# Mutating a nanobody against UPF0225 protein CWE24_11280

The starting design is a 112-residue nanobody, modelled with all three CDR loops and part of its framework against UPF0225 protein CWE24_11280.

Target sequence: MNKPVSKKCPCGGGKYAKCCEPFHTGTKLPRTPEELMRSRYSAYARGLTEYVRSSWHPSTLPEGLTLEDNPEWLQLQIIATGSHGNRGYVHFKAYFQVDDDIGVMEEQSHFVREQGRWYYLEGEVVDA

Starting nanobody: EVQLVESGGGLVQAGGSLRLSCVASGIKNSRTAIAWYRQPPGNERDWVATIVPFFASYADSVKGRFTVSRDNAKNTLYLQMNSLEPEDTATYYCWDYSRKIWGQGTLVTVSS

A model of the two together, with the target as the first chain:
Amino acid sequence: MNKPVSKKCPCGGGKYAKCCEPFHTGTKLPRTPEELMRSRYSAYARGLTEYVRSSWHPSTLPEGLTLEDNPEWLQLQIIATGSHGNRGYVHFKAYFQVDDDIGVMEEQSHFVREQGRWYYLEGEVVDA
Amino acid sequence: EVQLVESGGGLVQAGGSLRLSCVASGIKNSRTAIAWYRQPPGNERDWVATIVPFFASYADSVKGRFTVSRDNAKNTLYLQMNSLEPEDTATYYCWDYSRKIWGQGTLVTVSS
């Protein structure tokens, strides 16, 4: 049974078809760390395991990664971004459902660009 | 300098439980992917579970029996092992994917 695809992009950038879907289908490649980060958040939210894996730098990609225990993501808030040459970062908060409460994860993610493609490398938790 | 130190191994009867710890030093507020691997006597090191910032993934052989968790305040990764079987006998190691380091290992022996 095919389910209807949600019209809103999980990352908050408007309609999915015009926001992150082109990245997920491979029609476009993210051109900035922010575009990649948003596309990865949306991929987590939609359970797109292969996109999460393929956008992860091979040197840090965990063995056996699946999205089986992935939480329900509610909202993404971009706090800051930056890039210099082939390196970049995104500082964000991601909100997720925890039973009847809302959890928040704050991270500064680091990205590298190799052969014209941006990859997620690693992150740091920023506690409140 | 990042170091990983495993503990909590020991001798346990089949059906029992153990909780392993992996304490990371030199890592603060990290959400780096960290994994548990195990090496049965005379065998290769096998992947057991990985924790990433949002959730964990498990090898099929341990699903439903093992649980990984992380306490960021203590820089500690845990592996709760329930319903242990003799096949779980191995030295258990932590692996940090960003820094490419192993811990020293902790031996788990499950007797029948």

Residues are numbered sequentially along each chain, without an antibody numbering scheme. All structures and outcomes here are computational predictions, and none has been measured.

The nanobody's CDR2 sets Phe54 and Phe55 against a largely hydrophobic surface around the target's Tyr44 and Pro71. Its Tyr37, Trp47, Thr50 and Tyr97 hydrogen-bond to the target's Glu63, which lies in a long loop, while CDR1 meets a strand at target Val125.

Every mutation is in the nanobody, and each mutant is built on and compared with the running best, initially the starting design.

## Ser30→Arg and Phe54→Tyr

What do an arginine in CDR1 and an extra hydroxyl in CDR2 do?

Result: The mutant ranks far lower, with no reliable binding pose. In the starting design, Ser30 only grazes the target, while Phe54 rests against target Tyr44, Pro71, Trp73 and Met105. A hydroxyl may be costly in that greasy spot, but the bulky arginine could also be responsible.

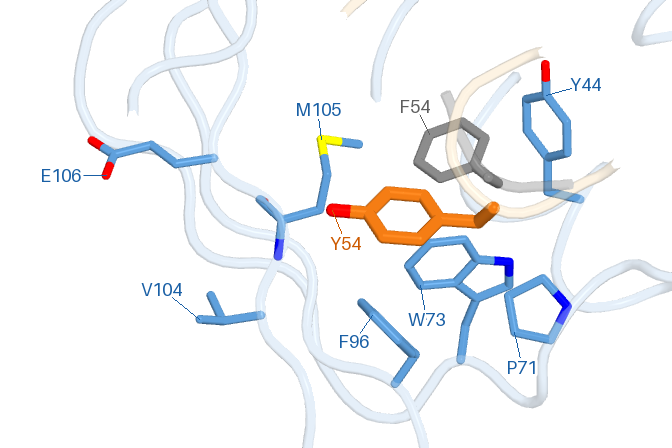
Phe54→Tyr laid onto the earlier pose near Tyr44, Pro71, Trp73 and Met105, with the old side chain gray, the new one orange and target residues blue. Here and below, any dashes link polar atoms that lie close in one sampled model; the text counts only contacts that most of the models share.

## Arg31→Gly and Tyr97→Phe

Can CDR1 spare a side chain, and CDR3 a hydroxyl?

Result: This pair ranks far lower and cannot be placed with confidence. Arg31 normally leans on target Val125, and Tyr97 lies against Pro62 while hydrogen-bonding to the Glu63 backbone. Glycine gives up side-chain packing and phenylalanine cannot make that bond, so either loss might matter.

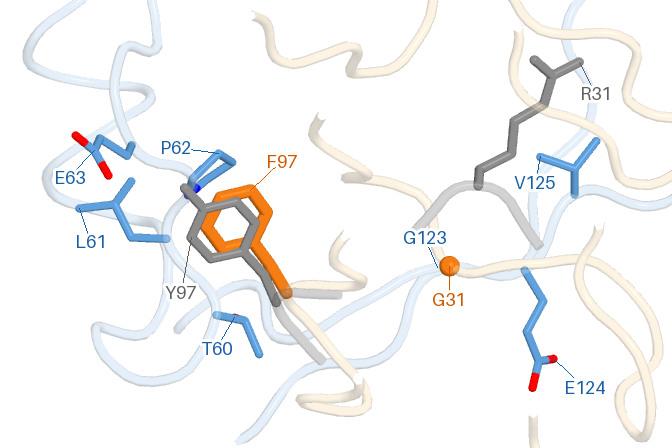
Tyr97→Phe and Arg31→Gly, with target Pro62, Glu63 and Val125.

## Phe55→Gln and Tyr97→Phe

What if the same CDR3 mutation comes with a polar residue in CDR2?

Result: The design ranks far lower, and no dependable complex emerges. Phe55 spans target Tyr44, Leu65, Leu67 and Asp69 through Pro71, a surface that glutamine probably covers poorly. Tyr97→Phe is now shared by two poor mutants, which is suggestive without isolating it.

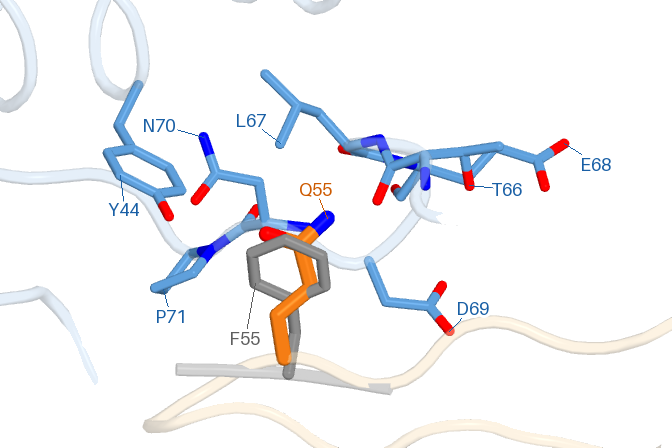
Phe55→Gln on the earlier pose, near target Tyr44, Leu67 and Pro71.

## Phe54→Leu

How does a smaller, aliphatic side chain fare at this CDR2 position?

Result: It ranks higher and becomes the running best. Leu54 keeps target Pro71, Trp73 and Met105, and trades Tyr44 for Phe96. Branched leucine may fit this hydrophobic pocket better than a flat ring does. CDR3 also settles closer, with Tyr97 reaching target Leu61 and Lys100 pressing against Ser59.

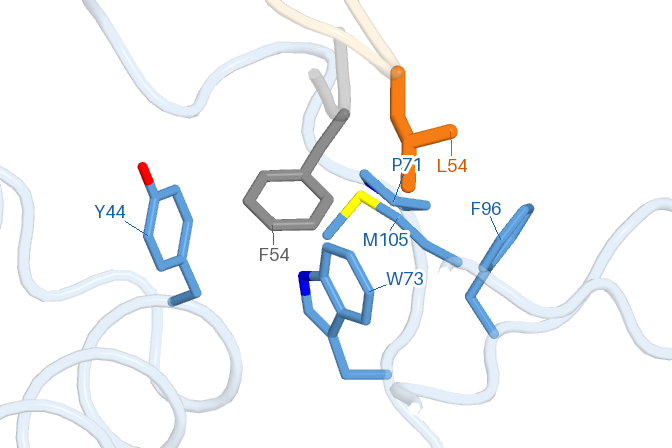
Phe54→Leu among target Tyr44, Pro71, Trp73, Phe96 and Met105.

## Ser98→Thr and Lys100→Arg

Do two conservative swaps in CDR3 make a difference?

Result: Together they rank far lower, leaving the pose uncertain. In the running best, Ser98 hydrogen-bonds to target Glu122 and Lys100 to the backbone of Ser59. Both replacements could make similar bonds, so the contacts do not explain the drop.

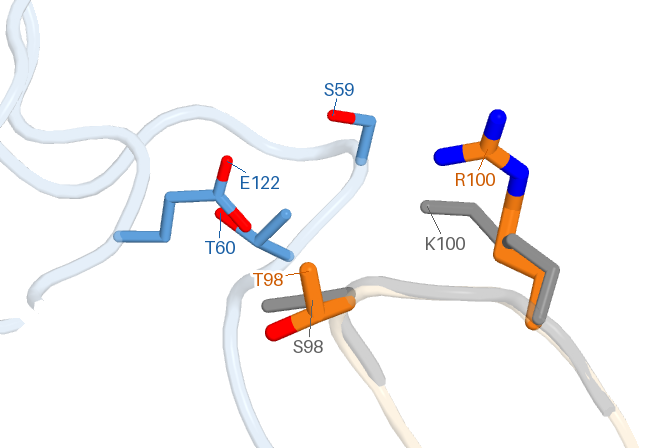
Ser98→Thr and Lys100→Arg on the earlier pose, beside target Ser59, Thr60 and Glu122.

## Phe55→Leu

What happens when CDR2's remaining phenylalanine becomes leucine?

Result: The mutant ranks about level and is not carried forward. Leu55 holds on to target Leu67, Asp69 and Asn70 but loses Tyr44, Leu65 and Pro71. Elsewhere, the nanobody's Val52 picks up target Leu65, Thr32 meets Gly123 and Ser98 packs against Glu122. Arg31, meanwhile, drops contacts it makes in the running best with target Glu106, Glu107 and Gly123. The gains and losses may roughly cancel.

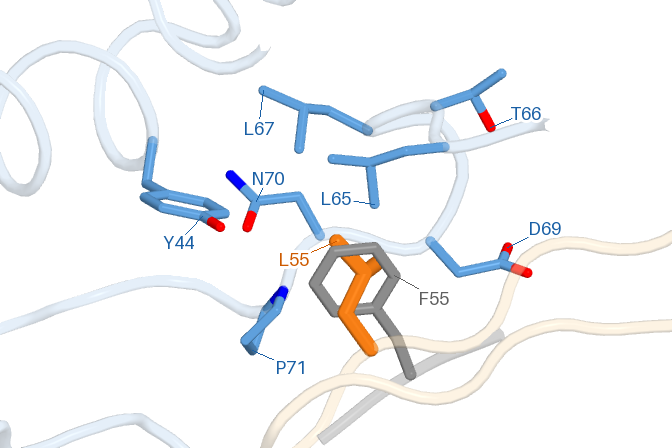
Phe55→Leu, with target Tyr44, Leu65, Leu67, Asp69, Asn70 and Pro71.

## Phe55→Leu and Ser57→Gln

How does that leucine do with a longer polar residue nearby?

Result: The combination ranks far lower and yields no trustworthy pose. Since Phe55→Leu alone is neutral, Gln57 is the likely cause, at least in this pairing. Ser57 tucks against target Leu65 and hydrogen-bonds to the Thr66 backbone, a close approach for which glutamine may be too long.

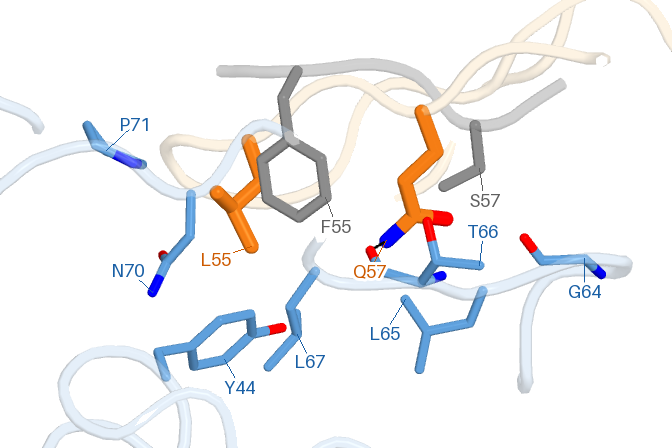
Phe55→Leu and Ser57→Gln, near target Tyr44, Leu65, Thr66 and Leu67.

## Pro53→Gly

What does swapping rigidity for flexibility do to CDR2?

Result: The mutant ranks far lower, with its placement unresolved. Pro53 only brushes target Met105, so lost contact is a weak explanation. More plausibly, proline shapes the turn that presents the nanobody's Leu54 and Phe55, and glycine loosens it.

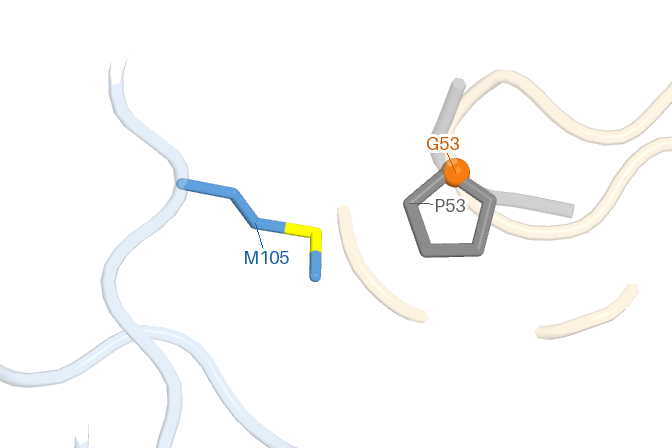
Pro53→Gly on the earlier pose, next to target Met105.

## Ser57→Gln and Lys100→Arg

How do these CDR2 and CDR3 mutations behave together?

Result: They rank far lower, without a credible pose. Both original residues hydrogen-bond to the target's backbone, Ser57 at Thr66 and Lys100 at Ser59, and larger replacements may upset that geometry. Each mutation has appeared in another poor mutant, so their effects cannot be separated.

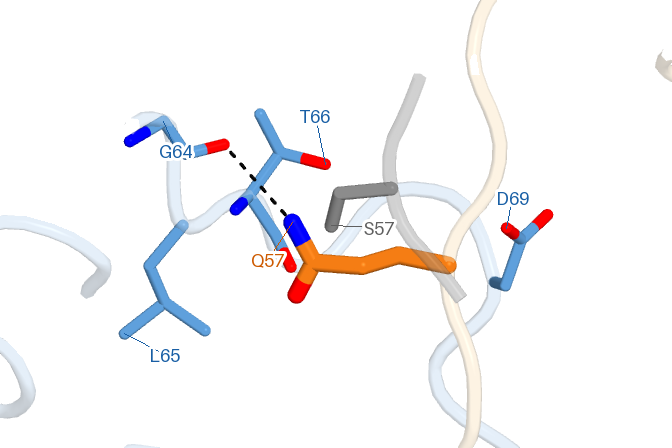
Ser57→Gln beside target Gly64, Leu65, Thr66 and Asp69.

## Ser30→Gly and Tyr97→Trp

What about a glycine in CDR1 and a larger ring in CDR3?

Result: This design ranks far lower and has no convincing position on the target. Tyr97 lies along target Thr60, Leu61 and Pro62, bonding to the Glu63 backbone. Tryptophan is bulkier and carries its hydrogen-bond donor elsewhere. Ser30 makes little contact, though glycine could make its loop floppier.

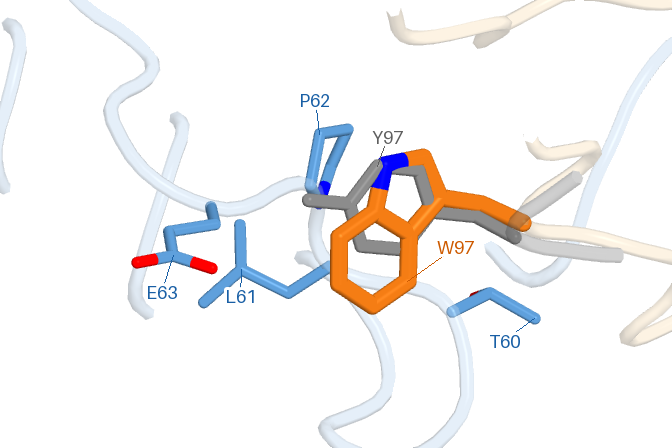
Tyr97→Trp alongside target Thr60, Leu61, Pro62 and Glu63.

## Leu54→Pro

Can a second consecutive proline sit in CDR2?

Result: Proline ranks far lower, and the complex becomes uncertain. Leu54 reaches target Pro71, Trp73, Phe96 and Met105. Proline is also nonpolar, but it curls back onto its own backbone and removes an amide hydrogen, which may distort the turn and leave the pocket poorly filled.

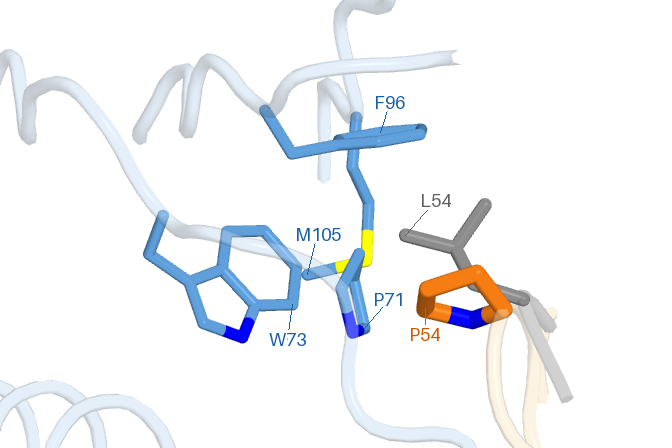
Leu54→Pro, with target Pro71, Trp73, Phe96 and Met105.

## Val52→Ser and Ser57→Pro

What follows from a serine and a proline on either side of the CDR2 tip?

Result: The pair ranks far lower, with no well-defined pose. Val52 lightly touches target Trp56, Pro62 and Leu65, nonpolar surroundings that offer serine little. Pro57 lacks the hydroxyl needed for the bond to target Thr66 and constrains the backbone. Either could account for the drop.

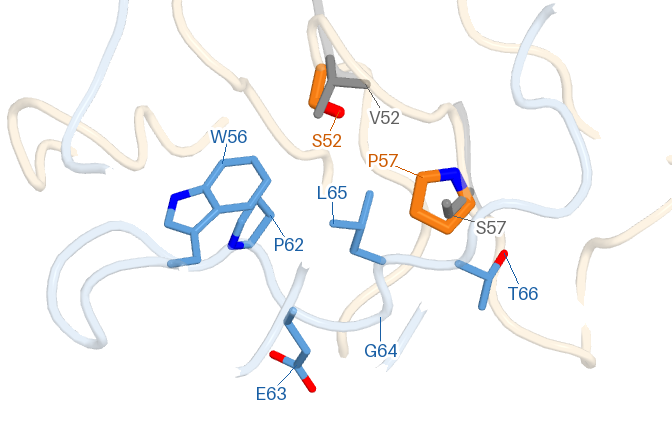
Ser57→Pro and Val52→Ser on the earlier pose, near target Trp56, Pro62, Leu65 and Thr66.

## Ser30→Leu and Arg31→Tyr

How does CDR1 respond to a leucine and a tyrosine side by side?

Result: The mutant ranks higher, and both mutations join Leu54 in the running best. Where Ser30 only skimmed the target, Leu30 makes a backbone-to-backbone hydrogen bond with Val125, taking over from the nanobody's Asn29. Tyr31 lies against target Glu122 and Glu124, giving up arginine's contacts with Glu106, Glu107, Gly123 and Val125.

Neighboring Thr32 now pairs with the target's Gly123 backbone and hydrogen-bonds to Tyr120, while CDR3 loses a little packing at target Leu61 and Ser59. CDR1 seems to have shifted along the strand into a better fit, although neither mutation can be credited alone.

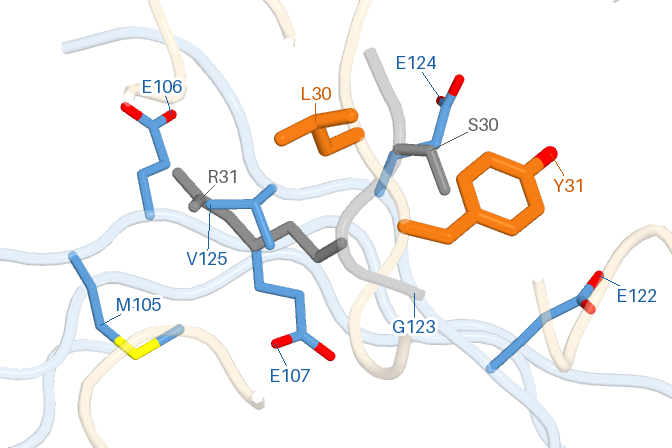
Arg31→Tyr and Ser30→Leu, with target Glu106, Glu107 and Glu122 through Val125.

## Tyr31→Arg and Ser57→Arg

Does adding positive charge in two loops suit this acidic target?

Result: The two arginines rank far lower and give no reliable pose. Arg31 replaces the ring lying on target Glu122 and Glu124, and Arg57 puts a long chain where serine fits against Leu65 and Thr66. Earlier designs tolerate Arg31, so position 57 is the stronger suspect, though those designs lack Leu30.

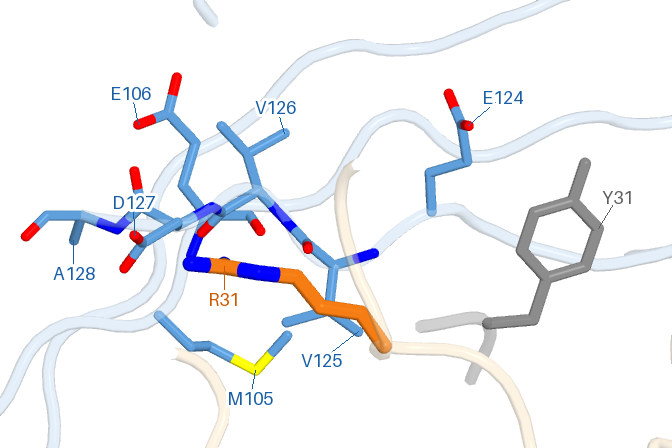
Tyr31→Arg on the earlier pose, near target Met105, Glu106, Glu124 and Val125.

## Leu30→Pro and Ser57→Leu

What is the effect of a proline in CDR1 and another leucine in CDR2?

Result: This mutant ranks far lower and cannot be confidently positioned. Leu30 pairs with target Val125 through its backbone, which proline could disrupt. Leu57 might suit target Leu65 chemically, but it adds bulk and forfeits serine's bond to Thr66.

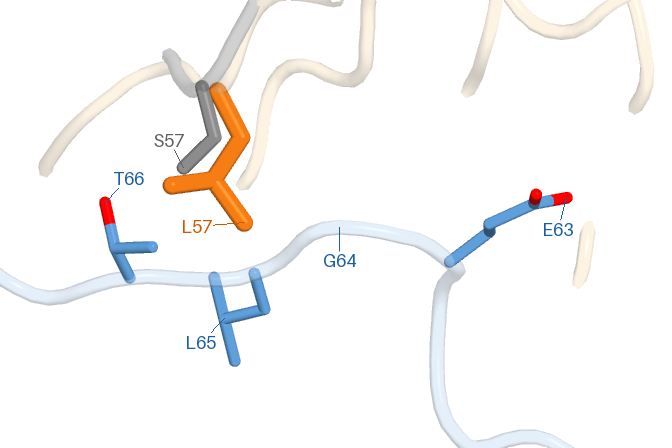
Ser57→Leu on the earlier pose, beside target Gly64, Leu65 and Thr66.

## Val52→Ile and Leu54→Val

What if one CDR2 side chain grows by a carbon and another shrinks by one?

Result: The pair ranks higher and is carried forward as the running best. Val52 only grazed target Trp56 and Leu65, whereas Ile52 packs against Tyr44 and Leu65. The nanobody's Phe55 gives up its own contact with Leu65. Val54 keeps leucine's partners on the target: Pro71, Trp73, Phe96 and Met105. Fuller packing at 52 is a plausible reason, but the mutations are not tested separately.

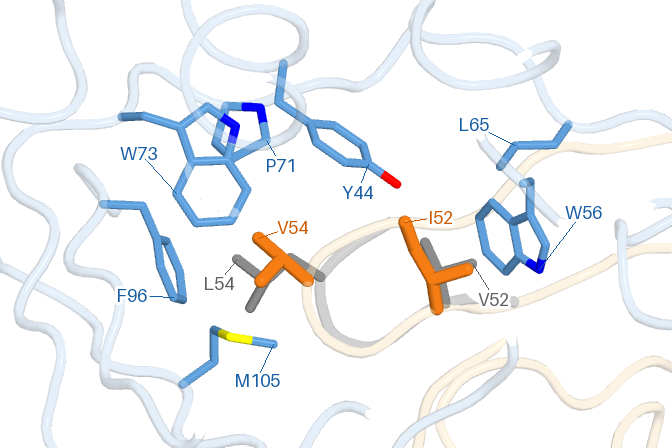
Leu54→Val and Val52→Ile among target Tyr44, Leu65, Pro71, Trp73, Phe96 and Met105.

## Phe55→Leu and Tyr97→Gln

How does the design handle losing an aromatic ring from both CDR2 and CDR3?

Result: It ranks lower, though it still adopts a pose. Leu55 retains target Asp69, Asn70 and Pro71 but loses Tyr44 and Leu67. Gln97 lies along target Thr60 through Pro62 without tyrosine's hydrogen bond to Glu63. That missing bond may be the main cost, but Phe55→Leu was neutral only in an earlier design and could contribute here.

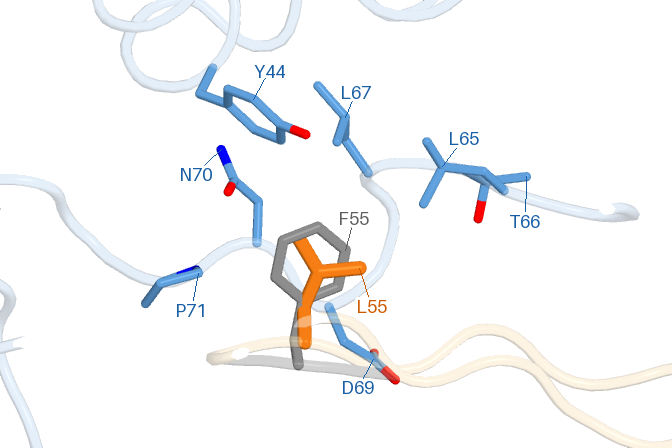
Phe55→Leu, with target Tyr44, Leu67, Asp69, Asn70 and Pro71.

## Tyr31→Val and Ala56→Pro

What do a valine in CDR1 and a proline just past the CDR2 tip change?

Result: The design ranks far lower, and its pose is in doubt. Valine probably cannot cover target Glu122 and Glu124 as Tyr31 does. Ala56 makes only glancing contact with target Asp69, but proline there could bend the backbone between the nanobody's Phe55 and Ser57.

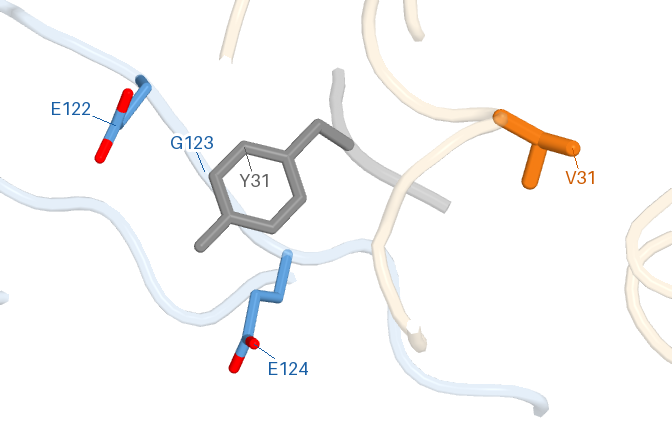
Tyr31→Val on the earlier pose, near target Glu122, Gly123 and Glu124.

## The best design

The overall best carries Ser30→Leu, Arg31→Tyr, Val52→Ile and Phe54→Val. It ranks far higher than the starting design, and its interface is predicted with confidence.

Final nanobody: EVQLVESGGGLVQAGGSLRLSCVASGIKNLYTAIAWYRQPPGNERDWVATIIPVFASYADSVKGRFTVSRDNAKNTLYLQMNSLEPEDTATYYCWDYSRKIWGQGTLVTVSS

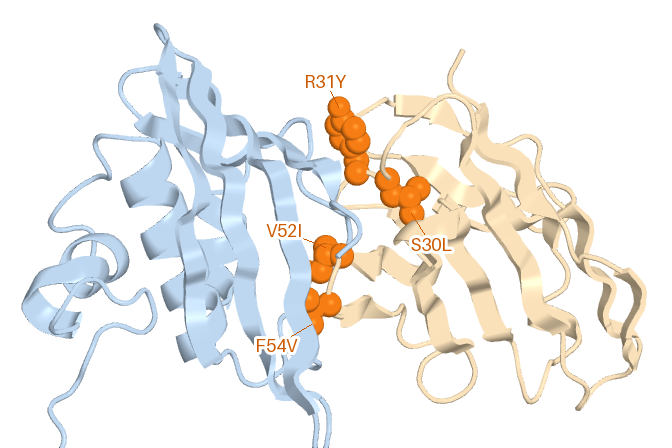
The final complex, with the target pale blue, the nanobody pale orange and side chains that differ from the start as orange spheres.

## What this target wants from a binder

The predictions favor a branched hydrophobic residue, leucine or valine, at nanobody position 54, facing target Pro71, Trp73, Phe96 and Met105. Isoleucine at 52 accompanies that valine and reaches target Tyr44 and Leu65. Position 55 suits phenylalanine, with leucine comparable in one setting, and Pro53 probably holds the turn together.

Along the target's Glu122 to Val125 strand, the models prefer Leu30 and Tyr31 together, with backbone hydrogen bonds from Leu30 and Thr32.

The target's long loop appears to want precisely placed polar groups. The best design keeps Tyr37, Trp47, Thr50 and Tyr97 bonded to target Glu63, small Ser57 to Thr66 and Lys100 to Ser59. Its Lys63 forms a salt bridge with target Glu68, and Ser98 bonds to Glu122 on the strand.

The clearest mutations to avoid are glycine at 53 and proline at 54, each tested alone. Every mutant that replaces Ser57, Tyr97 or Lys100 also ranks lower, though always with a second mutation, so the predictions favor keeping those residues with less certainty about each one's role.